Biochemist: The target is the RCK C-terminal domain of Trk system potassium uptake protein TrkA homolog 2, from Methanosarcina mazei: EALATIEGEKAEIIEYTASGQSKIVGKPLSKIKFPKGAIVTMVVHDDDVIIPRGEFIIREGDRVIIFALSSAVRSVEKLFK

The starting binder is an antibody Fv, numbered sequentially along each chain: VH: QVQLQESGPGLVKPSETLSLTCTVSGFSPSNSVVHWVRQAPGKGLEWLGVIIGIGLRLYNTPFTSRLTISVDTSKNQFSLKLSSVTAADTAVYYCARLGKSGRAHWGQGTLVTVSS VL: EIVLTQSPDFQSVTPKEKVTITCRASQSVSSYLHWYQQKPDQSPKLLIKHASTLESGIPSRFSGSGSGTDFTLTINSLEAEDAATYYCQQAYSLATTFGQGTKLEIK

What is the site like?

Structural biologist: Mostly strands, bearing the target's hydrophobic Val44, Val49 and Ile65 and polar Glu15, Thr17 and Arg63, with Asp46 and Asp47 in a loop. All structures and binding changes here are computed, not measured.

Biochemist: Take the replacement VH G99A. The glycine only grazes target Asp46 and Asp47. Is it an improvement or a regression?

Structural biologist: A predicted improvement, so this candidate becomes the incumbent. Alanine rests against both aspartates, and VH Arg103 gains a salt bridge to target Asp46. The methyl probably fills a small gap and may steady the loop.

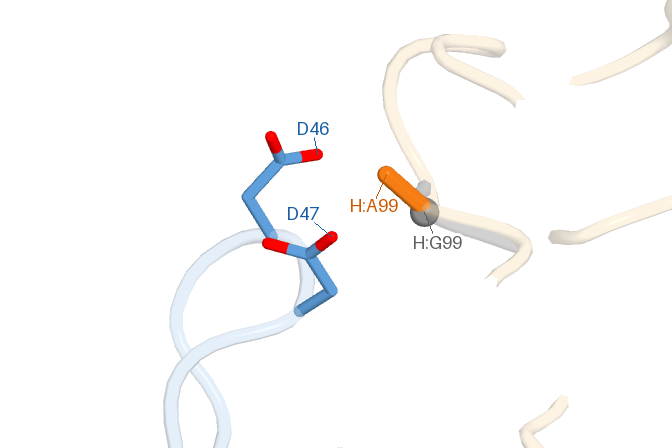
VH G99A beside Asp46 and Asp47, with the old side chain gray, the new orange and target residues blue. The close-ups each come from a single predicted structure, whose polar contacts are dashed; only those that persist from model to model count as bonds in the text.

Biochemist: VH K100G removes a lysine that hydrogen-bonds to target Thr17, Asp46 and Gly61 and lies against Arg63. Does it strengthen, weaken or preserve binding?

Structural biologist: Preserves it, by this estimate, and the incumbent stays. Glycine retains a backbone bond to target Asp46. Relieving repulsion from Arg63 may offset the lost contacts.

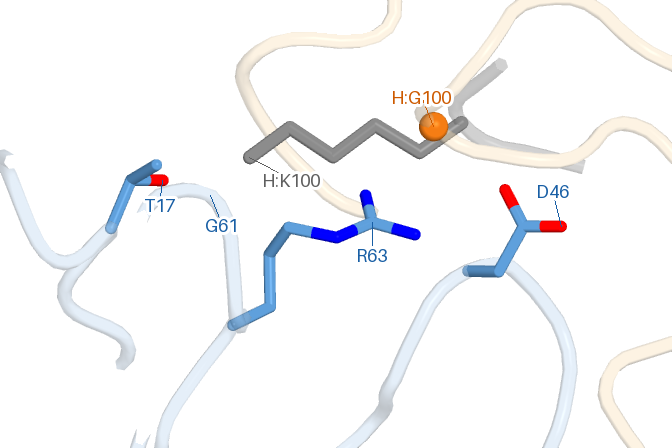
VH K100G with target Thr17, Asp46, Gly61 and Arg63.

Biochemist: Now VH A99L with VL A91L and Y92F. The old residues meet the target's loop aspartates, Arg63 and Thr17, respectively. True or false: binding changes very little.

Structural biologist: False; predicted binding deteriorates sharply. No reliable pose emerges, so contacts cannot explain it, though either leucine might crowd the interface.

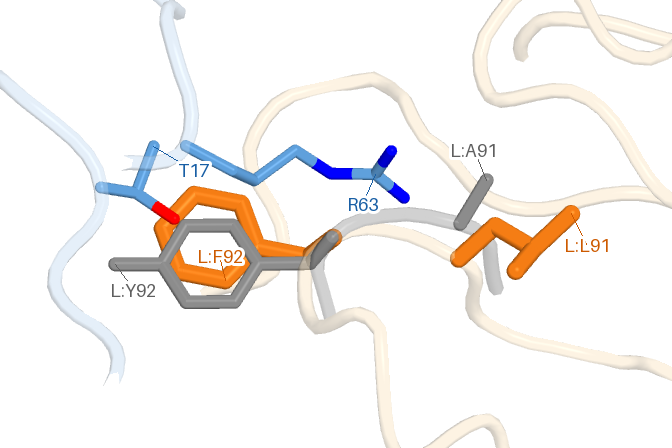
VL Y92F and A91L with target Thr17 and Arg63.

Biochemist: VH Arg103 forms salt bridges with target Asp46 and Asp47. True or false: R103N strengthens binding.

Structural biologist: False; modelled binding is essentially unchanged. Asparagine merely brushes target Asp46, suggesting those bridges contribute little overall.

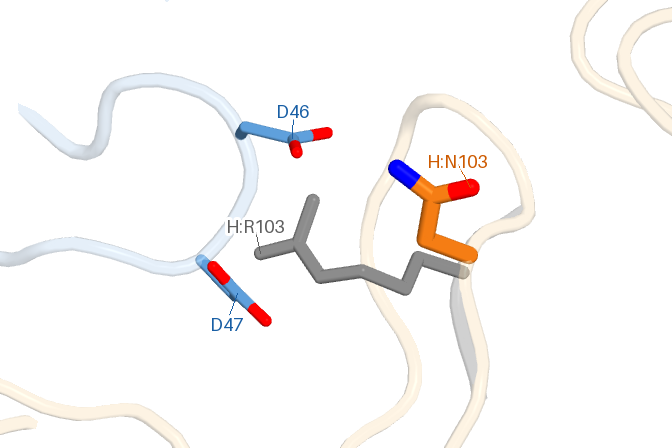
VH R103N with target Asp46 and Asp47.

Biochemist: How would you rate VH R103K, replacing that same bridging arginine?

Structural biologist: Neutral, the prediction says. Lysine keeps the positive charge and both bridges, and we stay with arginine.

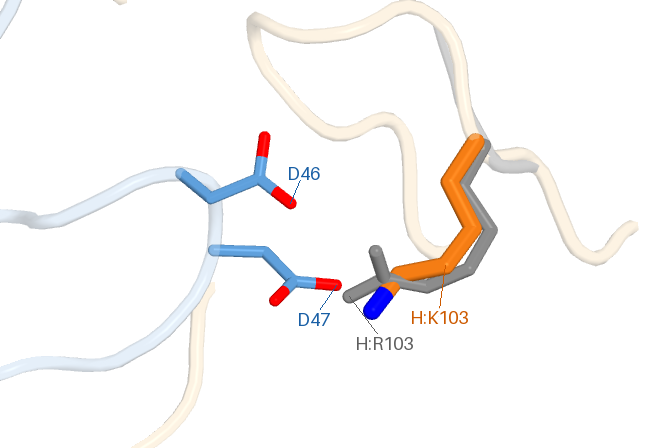
VH R103K with target Asp46 and Asp47.

Biochemist: Consider VH S32A and L58R with VL S93T. VH Ser32 skims target Asp47 and Val49, VH Leu58 has no steady contact, and VL Ser93 hydrogen-bonds to target Glu15 and Arg63. Improvement or regression?

Structural biologist: A computed improvement, and all three carry forward. The alanine sits much as serine does, the arginine grazes target Ile13 and Glu15, and the threonine keeps only the backbone bond to Arg63. Attraction to Glu15 might help, but the contacts offer no clear explanation, and no single replacement can take credit.

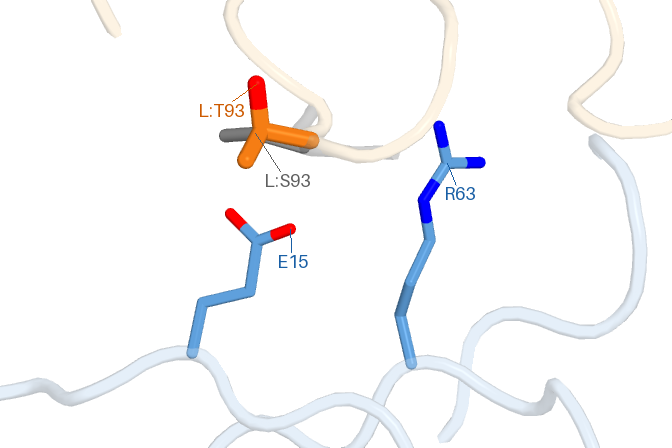
VL S93T with target Glu15 and Arg63.

Biochemist: VH Ser101 hydrogen-bonds to target Asp46 through both backbone and side chain. What is your estimate for S101R?

Structural biologist: Binding is predicted to weaken. Only the backbone bond survives. A short hydroxyl apparently suits this aspartate better than a long, charged side chain.

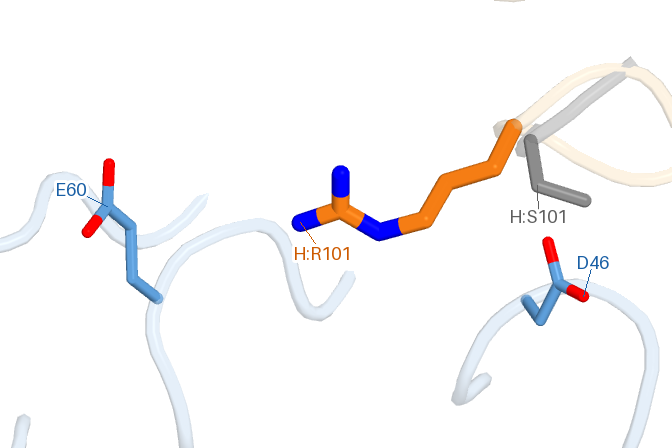
VH S101R with target Asp46 and Glu60.

Biochemist: VH K100Q replaces the lysine bonded to target Thr17, Asp46 and Gly61, beside Arg63. True or false: binding hardly changes.

Structural biologist: False; predicted binding improves, giving a new incumbent. Glutamine loses the bond to target Thr17, keeps those to Asp46 and Gly61, and nestles against Asp46 and Arg63. It probably removes repulsion while retaining contacts that glycine cannot.

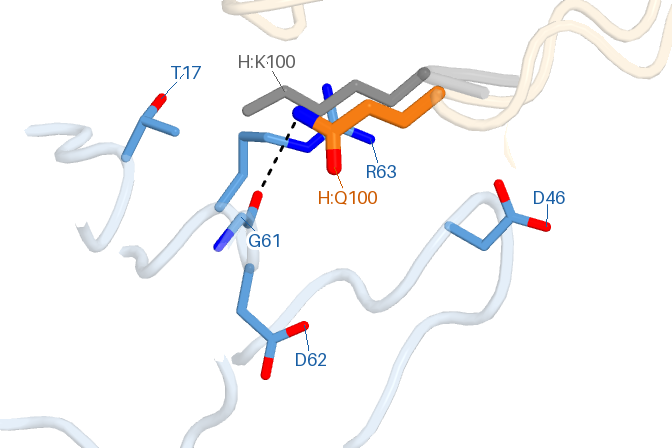
VH K100Q with target Thr17, Asp46, Gly61 and Arg63.

Biochemist: Next, VH G53I with VL Y92L and L94Y. The glycine skims target Val49, the tyrosine contacts Thr17, and the leucine lies against Glu15, Val44 and Arg63. True or false: binding strengthens.

Structural biologist: False; it is predicted to be far weaker, with no dependable pose. Added bulk at VH 53 or VL 94 could be responsible.

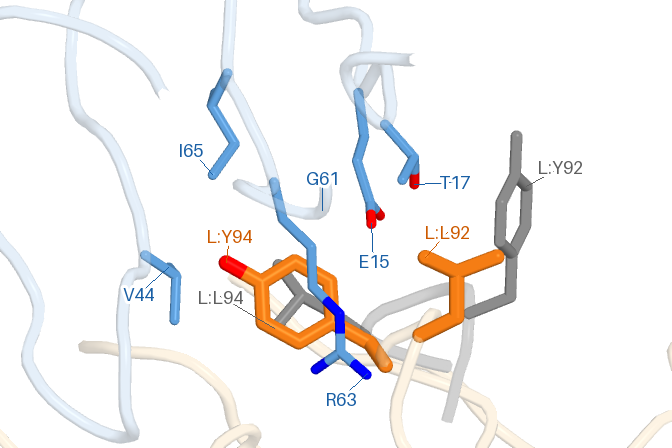
VL L94Y and Y92L with target Glu15, Thr17, Val44 and Arg63.

Biochemist: Rate VH V33Y, I52Y and G53E together. The valine rests on target Asp47; the isoleucine and, faintly, the glycine touch Val49.

Structural biologist: Very harmful, by the prediction. The binder cannot be placed with confidence, so crowding by the two tyrosines is only a guess.

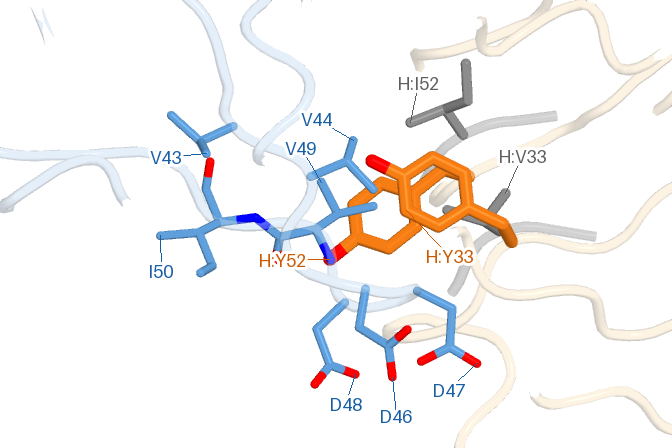
VH V33Y and I52Y laid onto the incumbent's pose, with target Val44, Asp47 and Val49.

Biochemist: VL Tyr92 leans on target Thr17 and bonds to it through the backbone. Is Y92R an improvement or a regression?

Structural biologist: Neither; it is modelled on par, and tyrosine stays. Arginine keeps both contacts, so the ring seems dispensable.

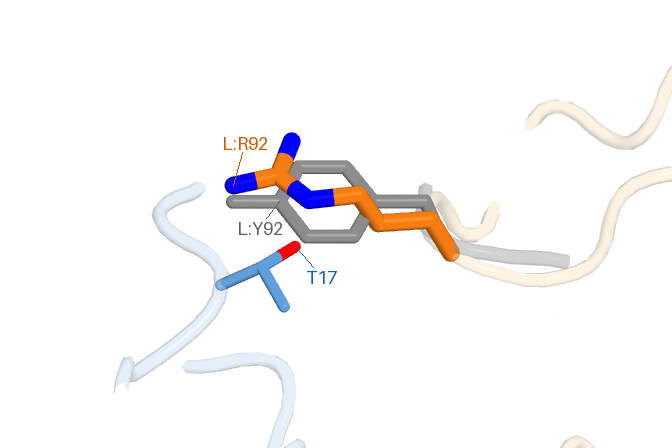
VL Y92R with target Thr17.

Biochemist: Combine VH Q100G with VL Y92R and A95S. The glutamine contacts target Asp46, Gly61 and Arg63, the tyrosine Thr17, and the alanine nothing consistently. Your best estimate?

Structural biologist: Weaker predicted binding. Glycine keeps just a backbone bond to target Asp46, arginine holds Thr17, and serine finds no steady partner. Losing glutamine is the likeliest cause, although this candidate doesn't isolate it.

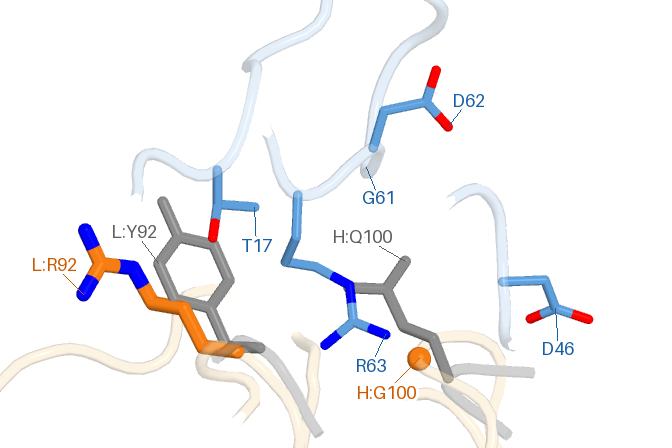
VH Q100G and VL Y92R with target Thr17, Asp46, Gly61 and Arg63.

Biochemist: VL Y92L alone replaces the tyrosine on target Thr17. True or false: binding changes very little.

Structural biologist: True, as modelled. Leucine preserves the packing and backbone bond, again suggesting a tolerant position.

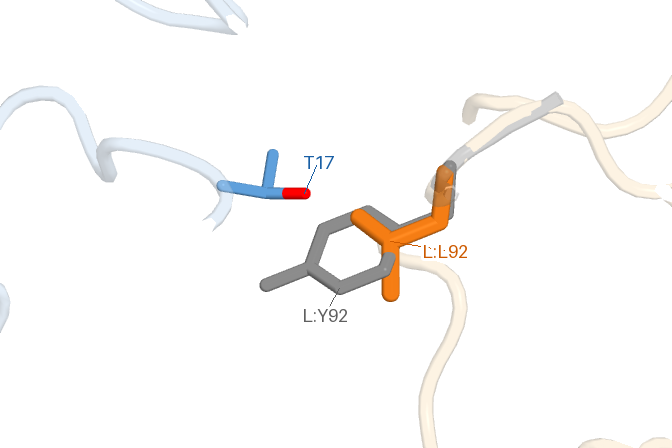
VL Y92L with target Thr17.

Biochemist: Take VH I52L and A99R with VL A91E. The old residues touch target Val49, Asp47 and, lightly, Arg63, respectively. True or false: binding strengthens.

Structural biologist: False; computed binding gets much weaker. Leucine reaches target Met42, Val44 and Val49, and glutamate pairs with Arg63. But the new arginine, while contacting Asp47, brings positive charge near Arg63. VH Arg97 also loses its bridge to target Asp47, and VH Gln100 its bond to Asp46. Disturbing this loop may outweigh the gains.

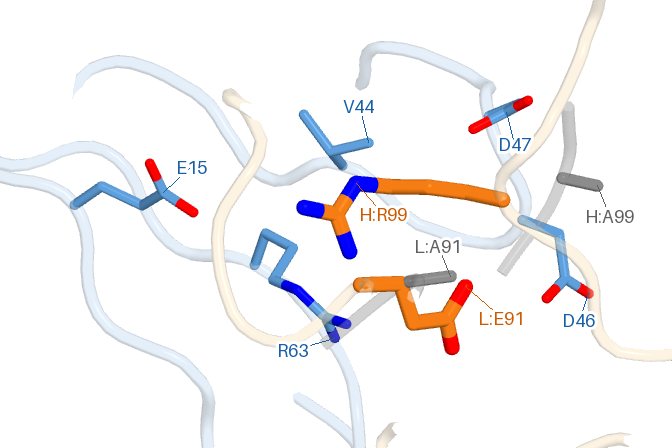
VH A99R and VL A91E with target Asp46, Asp47 and Arg63.

Biochemist: VH Ile54 has no lasting target contact. How do you rate I54G?

Structural biologist: Most likely neutral, by the prediction. Glycine makes none either. Some contacts elsewhere with target Asp47 and Val49 disappear, without apparent cost.

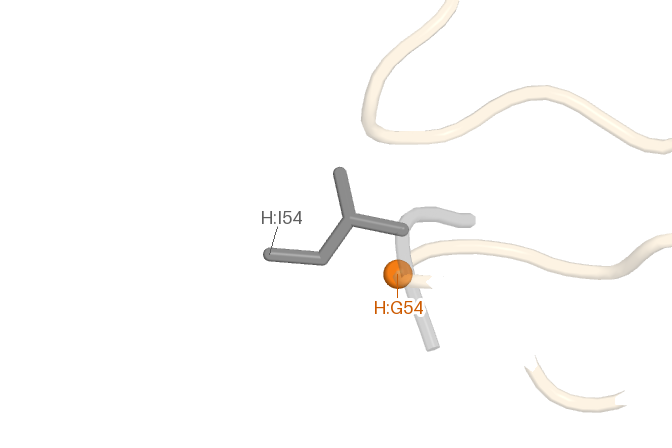
VH I54G, with no target residue close enough to draw.

Biochemist: On the present incumbent, VH Arg103 still bridges target Asp46 and Asp47. Is R103N an improvement or a regression here?

Structural biologist: Neither; predicted binding is on par. Asparagine has no steady contact, while VH Arg58 gains a possibly compensating bridge to target Glu15.

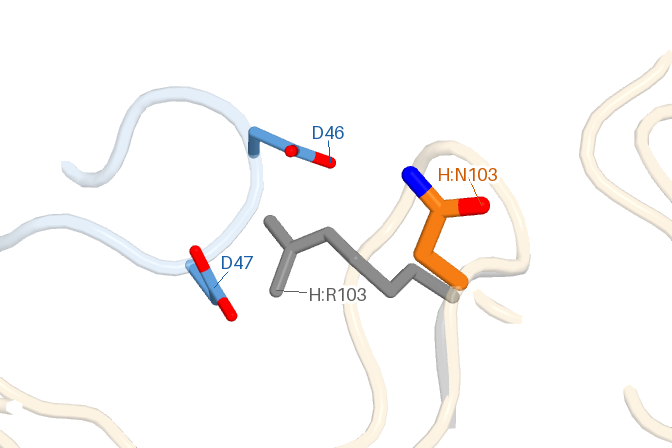
VH R103N with target Asp46 and Asp47.

Biochemist: What do you estimate for VL Y92R, T93F and L94A? The tyrosine contacts target Thr17; the threonine skims Glu15, Thr17 and Arg63; the leucine covers Glu15, Val44 and Arg63.

Structural biologist: Binding is expected to weaken greatly. Arginine holds target Thr17 and phenylalanine meets Glu15. Alanine keeps the backbone bond to Glu15 but packs against Arg63 alone. Losing leucine's bulk plausibly matters, though phenylalanine may share the blame.

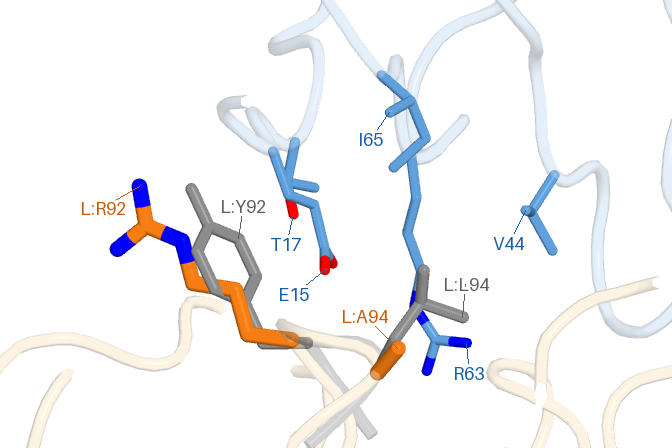
VL L94A and Y92R with target Glu15, Thr17, Val44 and Arg63.

Biochemist: Consider VH A99G and Q100K with VL Y92R. The alanine touches target Asp47, the glutamine Asp46, Gly61 and Arg63, and the tyrosine Thr17. True or false: binding barely changes.

Structural biologist: False; predicted binding falls steeply. Glycine and arginine only graze the target, and lysine, despite bonding to target Thr17 and Asp46, puts positive charge back beside Arg63. Undoing two earlier gains probably explains it.

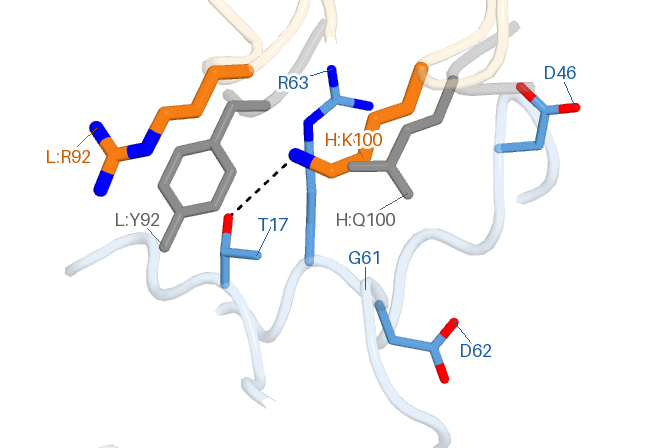
VH Q100K and VL Y92R with target Thr17, Asp46, Gly61 and Arg63.

Biochemist: Which candidate is best overall?

Structural biologist: The one carrying VH S32A, L58R, G99A and K100Q with VL S93T. It has a confidently modelled interface and is predicted to bind far better than the start: VH: QVQLQESGPGLVKPSETLSLTCTVSGFSPSNAVVHWVRQAPGKGLEWLGVIIGIGLRRYNTPFTSRLTISVDTSKNQFSLKLSSVTAADTAVYYCARLAQSGRAHWGQGTLVTVSS VL: EIVLTQSPDFQSVTPKEKVTITCRASQSVSSYLHWYQQKPDQSPKLLIKHASTLESGIPSRFSGSGSGTDFTLTINSLEAEDAATYYCQQAYTLATTFGQGTKLEIK

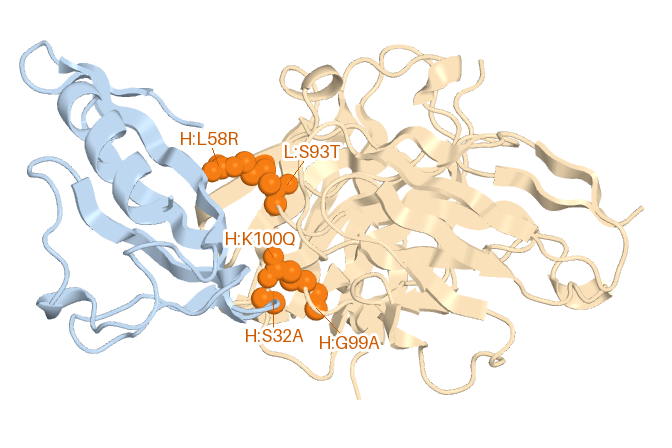
The final complex, target pale blue and binder pale orange, with side chains that differ from the start as orange spheres.

Biochemist: So what does this target want?

Structural biologist: The predictions favor a close fit around its Asp46 and Asp47, carried by VH Arg97, a small alanine at VH 99 and serine's hydroxyl at VH 101. Beside target Arg63, they prefer neutral glutamine at VH 100. VH Asn31, Val33, Ile52 and Leu56 extend the interface, and VL Leu94 seems worth keeping against target Val44. VL 92 accepts arginine or leucine, and VH 103 lysine or asparagine.

They argue against lysine at VH 100 and arginine at VH 101. Added bulk at VH 33, 52, 53 or 99, or VL 91 or 94, also looks risky, though that evidence comes only from combined replacements.